# A nanobody against an S4 domain-containing protein

The starting design is a 115-residue nanobody (VHH) modelled against an RNA-binding S4 domain-containing protein from the FCB group, or possibly one domain of it. Every structure and binding effect described here is computed, not measured.

Target sequence: MRLDIFLKNTGLIKQRSEAKRACDAGRVQIGGQQAKASHAVVVGEQIHIATPSRLLDIEVLGIPERPPSRRDRRRFYRILREEYLDPYEDLSF

Starting nanobody: QLQLVESGGGLVQAGGSMRLSCAASRNILSYLLGWHRQAPGKQRELVAKIGVIKTNYADSVKGRFTISRDNTKNTVYLQMNSLKVEDTAVYYCAAYLRETKETYWGQGTQVTVSS

Backbone model:
Amino acid sequence: MRLDIFLKNTGLIKQRSEAKRACDAGRVQIGGQQAKASHAVVVGEQIHIATPSRLLDIEVLGIPERPPSRRDRRRFYRILREEYLDPYEDLSF
Amino acid sequence: QLQLVESGGGLVQAGGSMRLSCAASRNILSYLLGWHRQAPGKQRELVAKIGVIKTNYADSVKGRFTISRDNTKNTVYLQMNSLKVEDTAVYYCAAYLRETKETYWGQGTQVTVSS
Repeated sequence: MRLDIFLKNTGLIKQRSEAKRACDAGRVQIGGQQAKASHAVVVGEQIHIATPSRLLDIEVLGIPERPPSRRDRRRFYRILREEYLDPYEDLSF
Repeated sequence: QLQLVESGGGLVQAGGSMRLSCAASRNILSYLLGWHRQAPGKQRELVAKIGVIKTNYADSVKGRFTISRDNTKNTVYLQMNSLKVEDTAVYYCAAYLRETKETYWGQGTQVTVSS
């Protein structure tokens, strides 16, 4: 399954077009390297995801053969780390 | 420890352009990044900052300067166009890690705009 489809189907990113843009911009990484939107997702991979609202590290637990229900989405990944972002943070002291 | 190294500064004529680069020693994906500057006799001021996508600029540079980040090269850029003499300053790269509330600074690079 393509990474952009996996991200959309698991609800980690809401829309496939957004998932593709995130991959192209280097906001989705595997092993510290940019992951292509076309990357074939493998069980056991750790994926690093930066969205405007949060930073996520996940482990792939399974590959859905079809879009899962909202309740079943969490069966396909485990959250290793999650941090919510404050969009109003100031770099000034 | 995150190390930041600026490059690309120097002398440029007013109306000219210059691009500053800031190379990070570690992955920058989780950092809020920015550029500050300090002119002689003045306090250091924010020039531009960038989060995951969202950017913010000082009013004095809006429309002339563009901040960007390349997460795969762990590099932050400041494209400076239509430079003015008042843009003369030492420019510092900054990175903020929200998790630890730590700010990391580069050594600075001099930008001098001559008329």

Residues are numbered sequentially along each chain, not by an antibody scheme. The binder's Asn27 and Leu29 in CDR1, Val52 and Ile53 in CDR2, and framework residues Asn71 and Thr72 cover a target patch formed by Gly26, Arg27, Gln29, Gln34 and Ala50 through Pro52. The binder's Leu32, Lys49, Tyr96 and Thr103 meet the target's C-terminal tail at Asp90, Leu91 and Phe93, while Arg98 in CDR3 reaches target Glu83 and Glu89.

Each trial makes one substitution in the parent, the best design so far, and is compared with it.

## CDR3 and the target's C-terminal region

Trial 1. The binder's Arg98 forms salt bridges with target Glu83 and Glu89 and a hydrogen bond to the backbone of Tyr84. What does Arg98Ser do?

Prediction: The variant scores below the parent, and Arg98 stays. No reliable binding arrangement emerges. Serine is short and neutral, so it probably cannot replace arginine's reach to the acidic side chains.

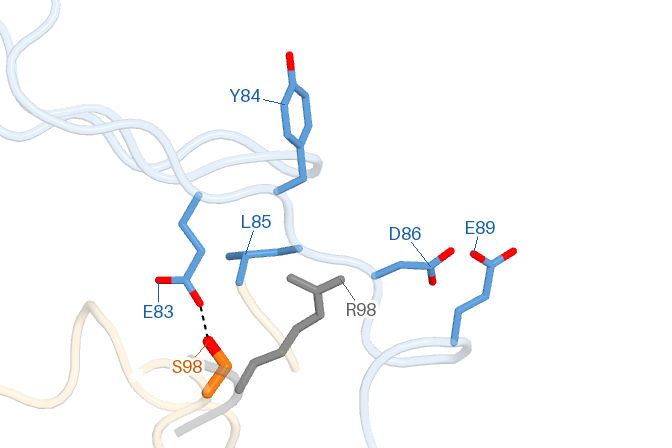
Arg98Ser near target Glu83, Tyr84 and Glu89, with the old side chain in gray, the new one in orange and target residues in blue. Only one of the repeated predictions is pictured each time, with dashes for its possible hydrogen bonds; the discussion ignores those that don't recur across predictions.

Trial 2. Next along CDR3, Glu99 makes only glancing contact with target Arg81 and Glu83. How does the charge reversal Glu99Arg fare?

Prediction: It comes out far ahead and becomes the parent. Arg99 only grazes Glu83, so no new salt bridge accounts for the gain. A plausible reason is longer-range electrostatics, since a positive charge replaces a negative one beside an acidic stretch of the target.

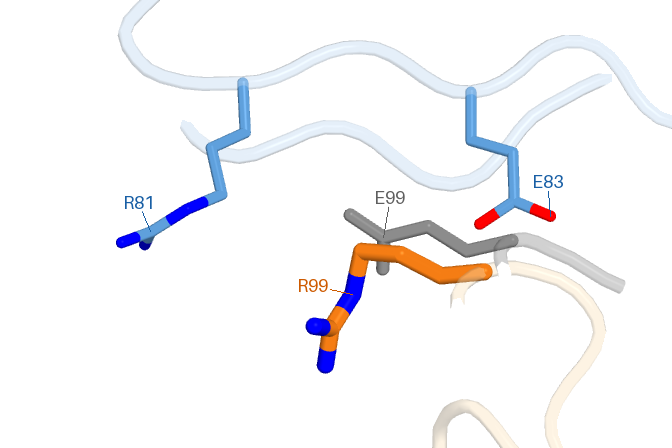
Glu99Arg beside target Arg81 and Glu83.

Trial 3. Leu33 in CDR1 lightly brushes Phe93, the target's terminal residue. What follows from Leu33Tyr?

Prediction: The substitution is predicted to be very harmful and is dropped. The binder can no longer be placed with confidence. The faint original contact does not explain this; perhaps the larger ring disturbs the nanobody's own packing.

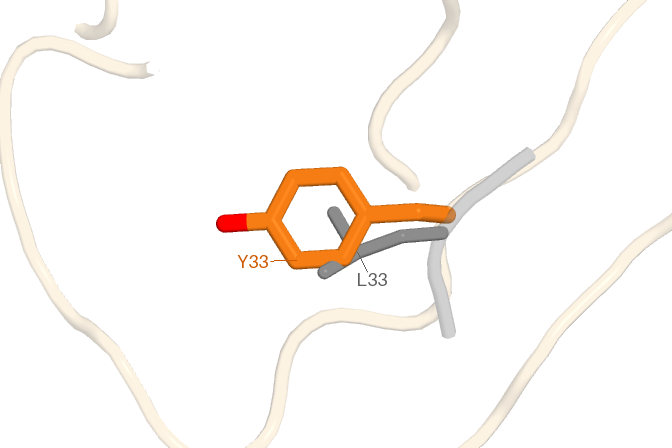
Leu33Tyr, with no target residue close enough to be drawn.

Trial 4. In the current parent, Tyr96 of CDR3 rests against target Phe93. What is the effect of enlarging its ring with Tyr96Trp?

Prediction: The design comes out behind, so tyrosine remains. Trp96 lies against both Asp90 and Phe93 of the target. The added contact brings no advantage, possibly because the bulkier ring fits less comfortably beside the tail.

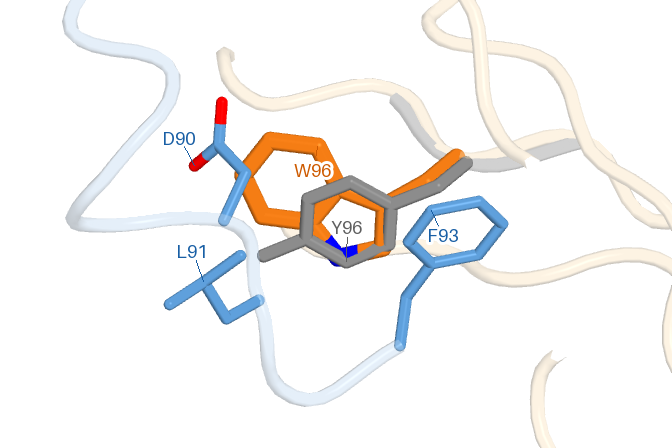
Tyr96Trp with target Asp90, Leu91 and Phe93.

Trial 5. Leu32 in CDR1 also leans on target Phe93 in this parent. How does Leu32Glu compare?

Prediction: It scores far below the parent and is discarded. Glu32 contacts target Leu91 and Phe93 and hydrogen-bonds to the Ser92 backbone. Elsewhere, binder Lys49 gains contact with Leu91, while binder Thr103 loses Phe93. The cost of placing a carboxylate among hydrophobic groups, on an already acidic tail, probably outweighs the new bond.

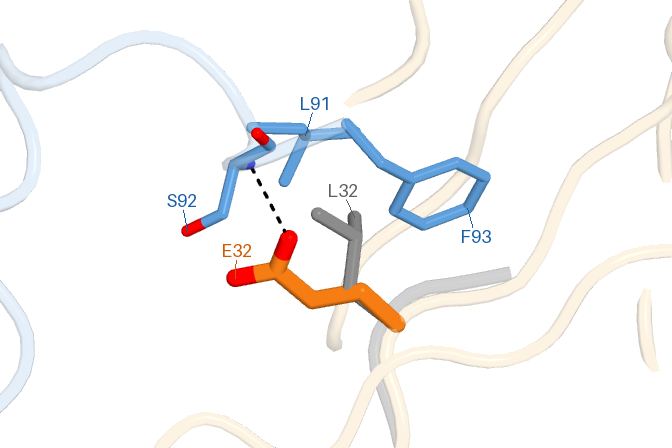
Leu32Glu with target Leu91, Ser92 and Phe93.

Trial 6. The binder's Arg99 sits just within reach of target Glu83. What happens with Arg99His?

Prediction: Histidine comes out behind, and arginine is retained. His99 skims target Arg81 and Glu83, and binder Arg98 gains contact with target Leu85. Histidine is mostly uncharged at neutral pH, so arginine's lead over both it and glutamate suggests that positive charge matters here.

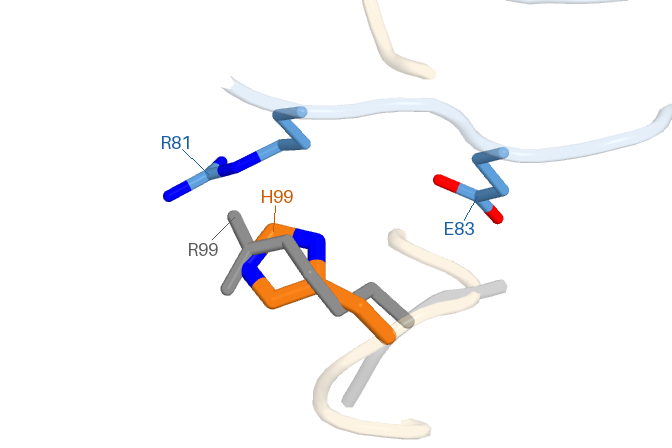
Arg99His beside target Arg81 and Glu83.

Trial 7. Leu33 in CDR1 has only its marginal contact with target Phe93. What does Leu33Arg bring?

Prediction: The variant falls far below the parent, has no dependable modelled arrangement and is set aside. With both tyrosine and arginine disfavored, leucine may be supporting the binder's own structure in a space unsuited to larger, more polar groups.

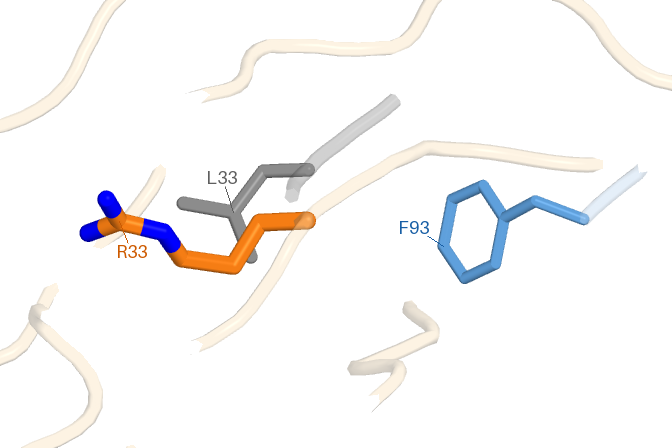
Leu33Arg near target Phe93.

## Across the three binding loops

Trial 8. Asn27 in CDR1 hydrogen-bonds to Gln29, in a target loop. How does the design respond to Asn27Tyr?

Prediction: This is predicted to be very harmful, and Asn27 stays. The complex becomes too uncertain to read new contacts from it. A large aromatic ring probably cannot present its polar group where the short amide meets Gln29.

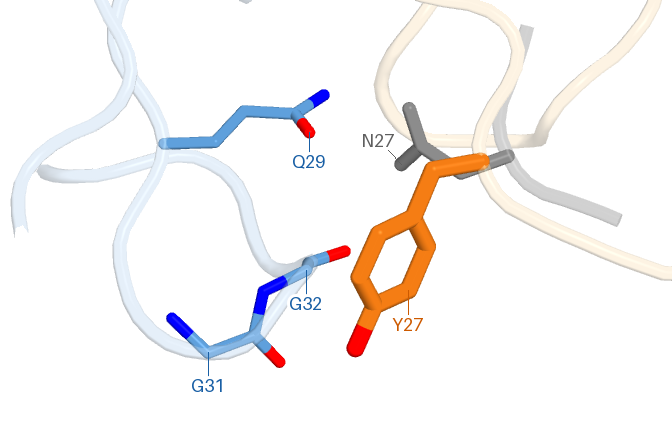
Asn27Tyr with target Gln29, Gly31 and Gly32.

Trial 9. Lys54 in CDR2 makes slight contact with target Pro87. Where does Lys54Phe place the design?

Prediction: Below the parent, which keeps its lysine. Phe54 only brushes target Pro52 and Pro87. The substitution likely leaves a hydrophobic ring exposed while removing a positive charge near the acidic tail.

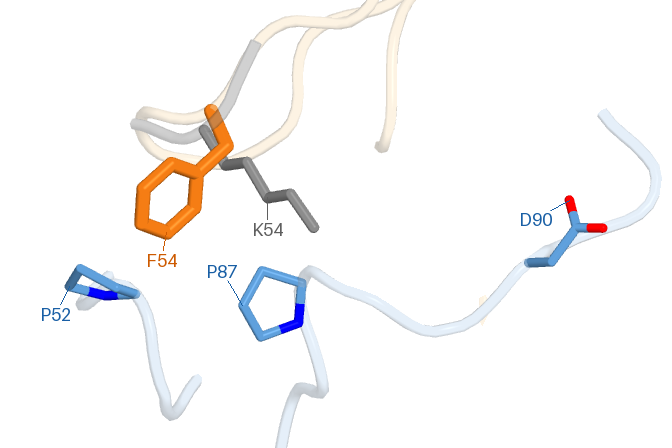
Lys54Phe with target Pro52, Pro87 and Asp90.

Trial 10. In this parent, Arg98 of CDR3 holds a salt bridge to target Glu83. What is expected of Arg98Trp?

Prediction: It comes out far behind and is rejected, with no trustworthy placement of the binder. Neither small serine nor bulky tryptophan stands in for arginine, which suggests that the site favors a positive charge on a long, flexible side chain.

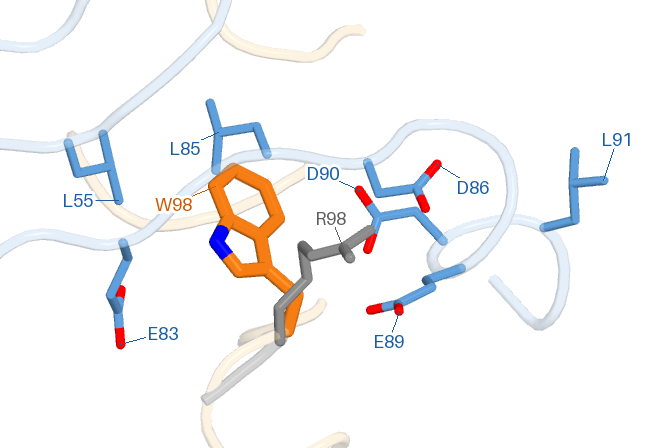
Arg98Trp among target residues including Glu83, Leu85, Glu89 and Leu91.

## CDR1, CDR2 and the target's strands and adjoining loops

Trial 11. Leu29 in CDR1 nestles against target Arg27, Gln29 and Ala50. What does Leu29Thr do?

Prediction: The design scores far below the parent, so leucine is kept. The binding geometry is left unresolved. Threonine is shorter and more polar, and probably cannot cover Ala50 and the nonpolar stems of the arginine and glutamine as leucine does.

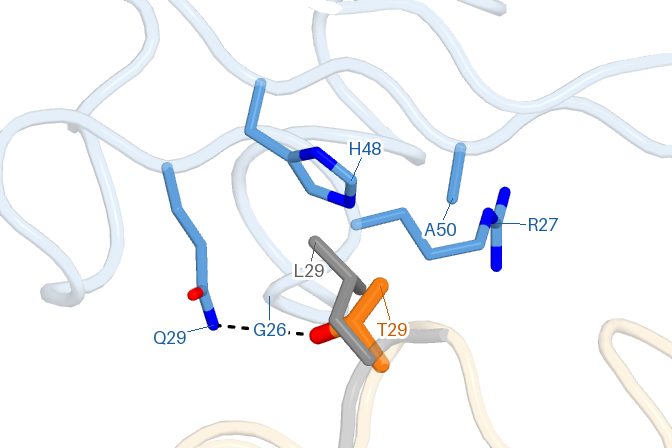
Leu29Thr with target Arg27, Gln29, His48 and Ala50.

Trial 12. Ile53 in CDR2 lies against target Arg27 and Pro52. How does Ile53Met fare?

Prediction: It is predicted to be harmless, scoring about level with the parent, and is not carried forward. Met53 keeps both contacts, and binder Lys49 gains a hydrogen bond to the backbone of target Asp90. A flexible hydrophobic chain of similar size appears to do the same job.

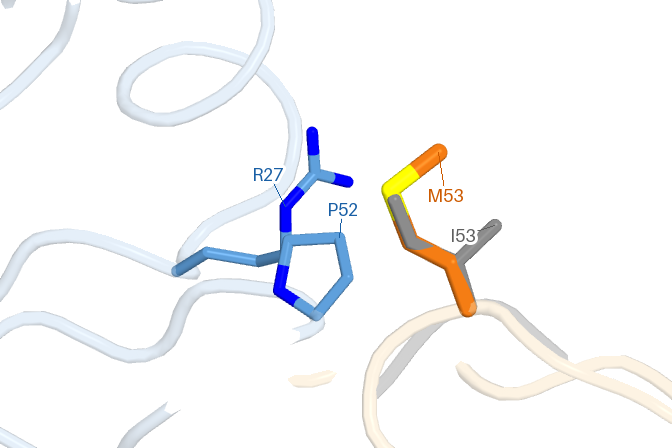
Ile53Met beside target Arg27 and Pro52.

Trial 13. Gly51 in CDR2 has no consistent contact with the target. What comes of adding a side chain through Gly51Asp?

Prediction: The substitution is predicted to be helpful and joins the parent. Asp51 itself only grazes target Leu85, but contacts shift elsewhere. Binder His36 gains a hydrogen bond to the target's Phe93 backbone, binder Lys49 a salt bridge with Asp90, and binder Tyr96 contact with Leu91. Binder Arg98 loses its salt bridge to Glu83. The benefit may therefore be indirect, arising from a better seating of the tail.

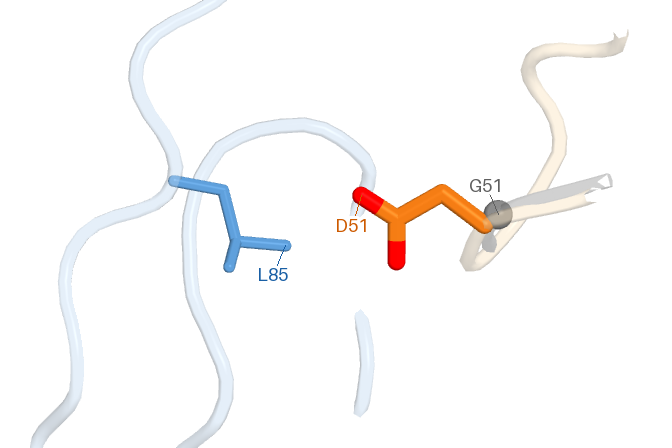
Gly51Asp near target Leu85.

Trial 14. Ser30 in CDR1 just reaches Leu55, on a target strand. What is the effect of Ser30Lys?

Prediction: It scores above the parent and is adopted. Lys30 lies along Leu55 and forms a salt bridge with target Asp57, though it also approaches the positive Arg81. Lysine's hydrocarbon stem and charged tip each find a partner, which seems to outweigh that repulsion.

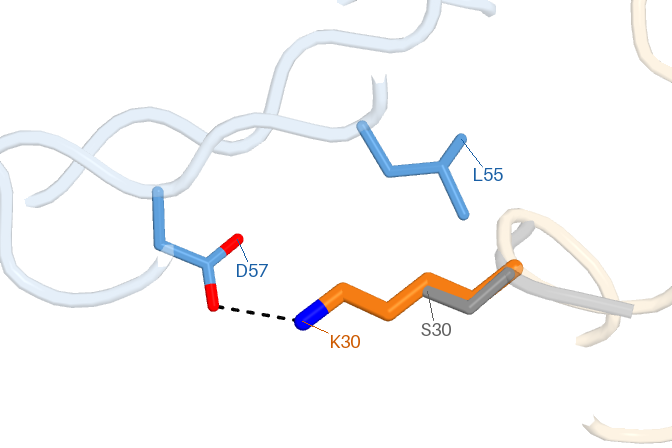
Ser30Lys with target Leu55 and Asp57.

Trial 15. The binder's Ile53 still rests on target Arg27 and Pro52. How does Ile53Tyr compare?

Prediction: It comes out far behind, and isoleucine stays. Tyr53 contacts target Arg27, Thr51 and Pro52 and hydrogen-bonds to the Ala50 backbone. However, binder Val52 loses contact with Thr51, and binder Arg98 with Leu85. Since methionine is tolerated, the likely difficulty is the rigid, bulky ring, which may make its contacts by shifting other residues out of theirs.

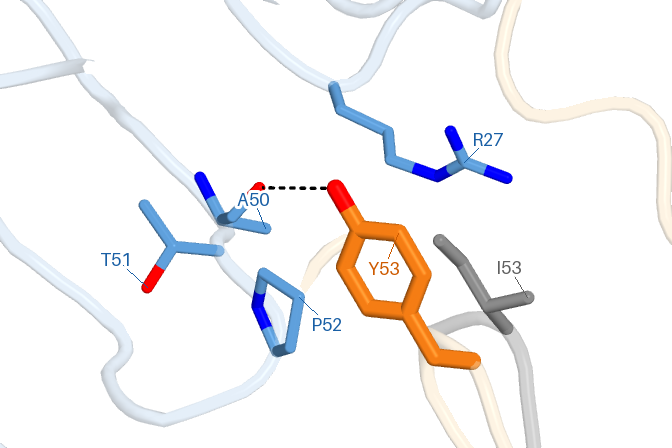
Ile53Tyr with target Arg27, Ala50, Thr51 and Pro52.

Trial 16. Asn27 in CDR1 now hydrogen-bonds to both target Gln29 and the backbone of Gly32. What happens with Asn27Ser?

Prediction: The two designs come out about even, and the parent is unchanged. Ser27 keeps the bond to Gln29 and sits against Gly32, while binder Ile53 loses contact with target Arg27. Taken with the tyrosine result, this suggests that a small polar side chain is what the position needs.

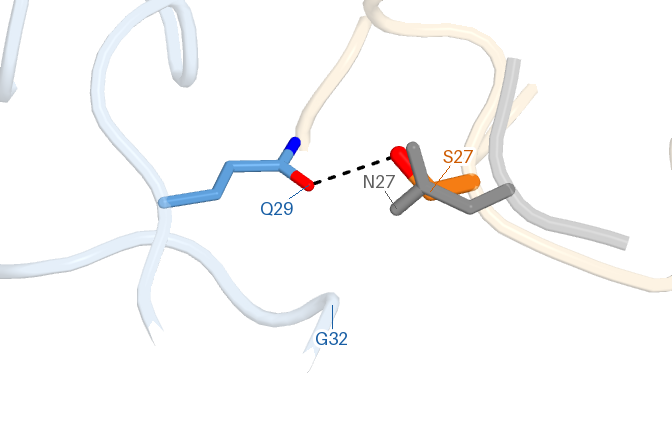
Asn27Ser beside target Gln29 and Gly32.

Trial 17. With Asp51 and Lys30 in the parent, the binder's Leu29 contacts target Arg27, Gln29, His48 and Ala50. What does Leu29Thr do in this setting?

Prediction: Again it is predicted to be very harmful, gives no credible complex and is dropped. The same result in two backgrounds strengthens the inference that leucine's hydrophobic bulk anchors CDR1.

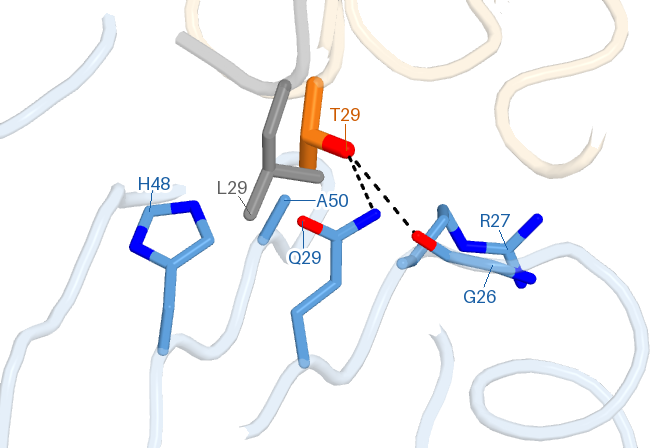
Leu29Thr among target Gly26, Arg27, Gln29, His48 and Ala50.

## The whole interface

The best design is the one from trial 14, carrying Ser30Lys, Gly51Asp and Glu99Arg. It scores far above the starting design, and its interface is predicted with confidence.

Final nanobody: QLQLVESGGGLVQAGGSMRLSCAASRNILKYLLGWHRQAPGKQRELVAKIDVIKTNYADSVKGRFTISRDNTKNTVYLQMNSLKVEDTAVYYCAAYLRRTKETYWGQGTQVTVSS

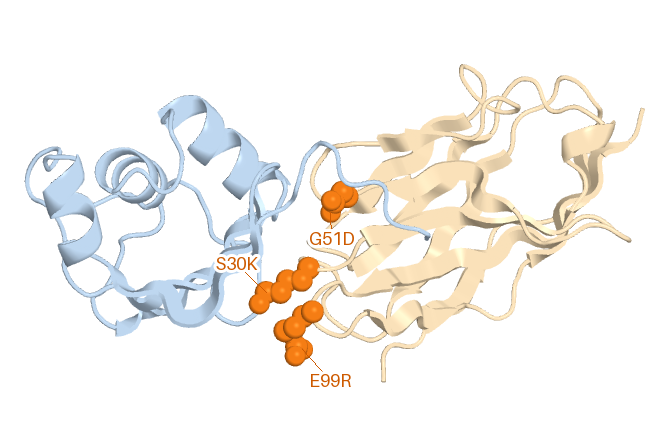
The final complex, with the target in pale blue, the binder in pale orange and the side chains that differ from the start as orange spheres.

On the target patch around Arg27, Gln29 and Ala50, the predictions favor closely fitting side chains of modest size. These are leucine at binder position 29, a small hydrogen-bonding residue such as asparagine or serine at 27, and isoleucine or methionine at 53. At the tail, target Leu91 and Phe93 are met by the binder's Leu32 and Tyr96, which are preferred over glutamate and tryptophan respectively.

Around these hydrophobic contacts, the predictions favor long, positive side chains facing the target's acids. In the final model, binder Lys30 pairs with Asp57, Lys49 with Asp90 and Arg98 with Glu89. Arginine is also preferred at binder position 99, and lysine at 54, where it hydrogen-bonds to the backbone of target Pro87. This preference is local, since aspartate is favored over glycine at binder position 51 and arginine is strongly disfavored at 33.

The predictions argue against bulky aromatic replacements at binder positions 27, 33, 53, 54 and 98, against trading Leu29 or Arg98 for a short polar residue, and against a negative charge at 32. They also favor keeping Leu33 despite its faint contact, and judging any new hydrogen bond by what it costs the rest of the interface.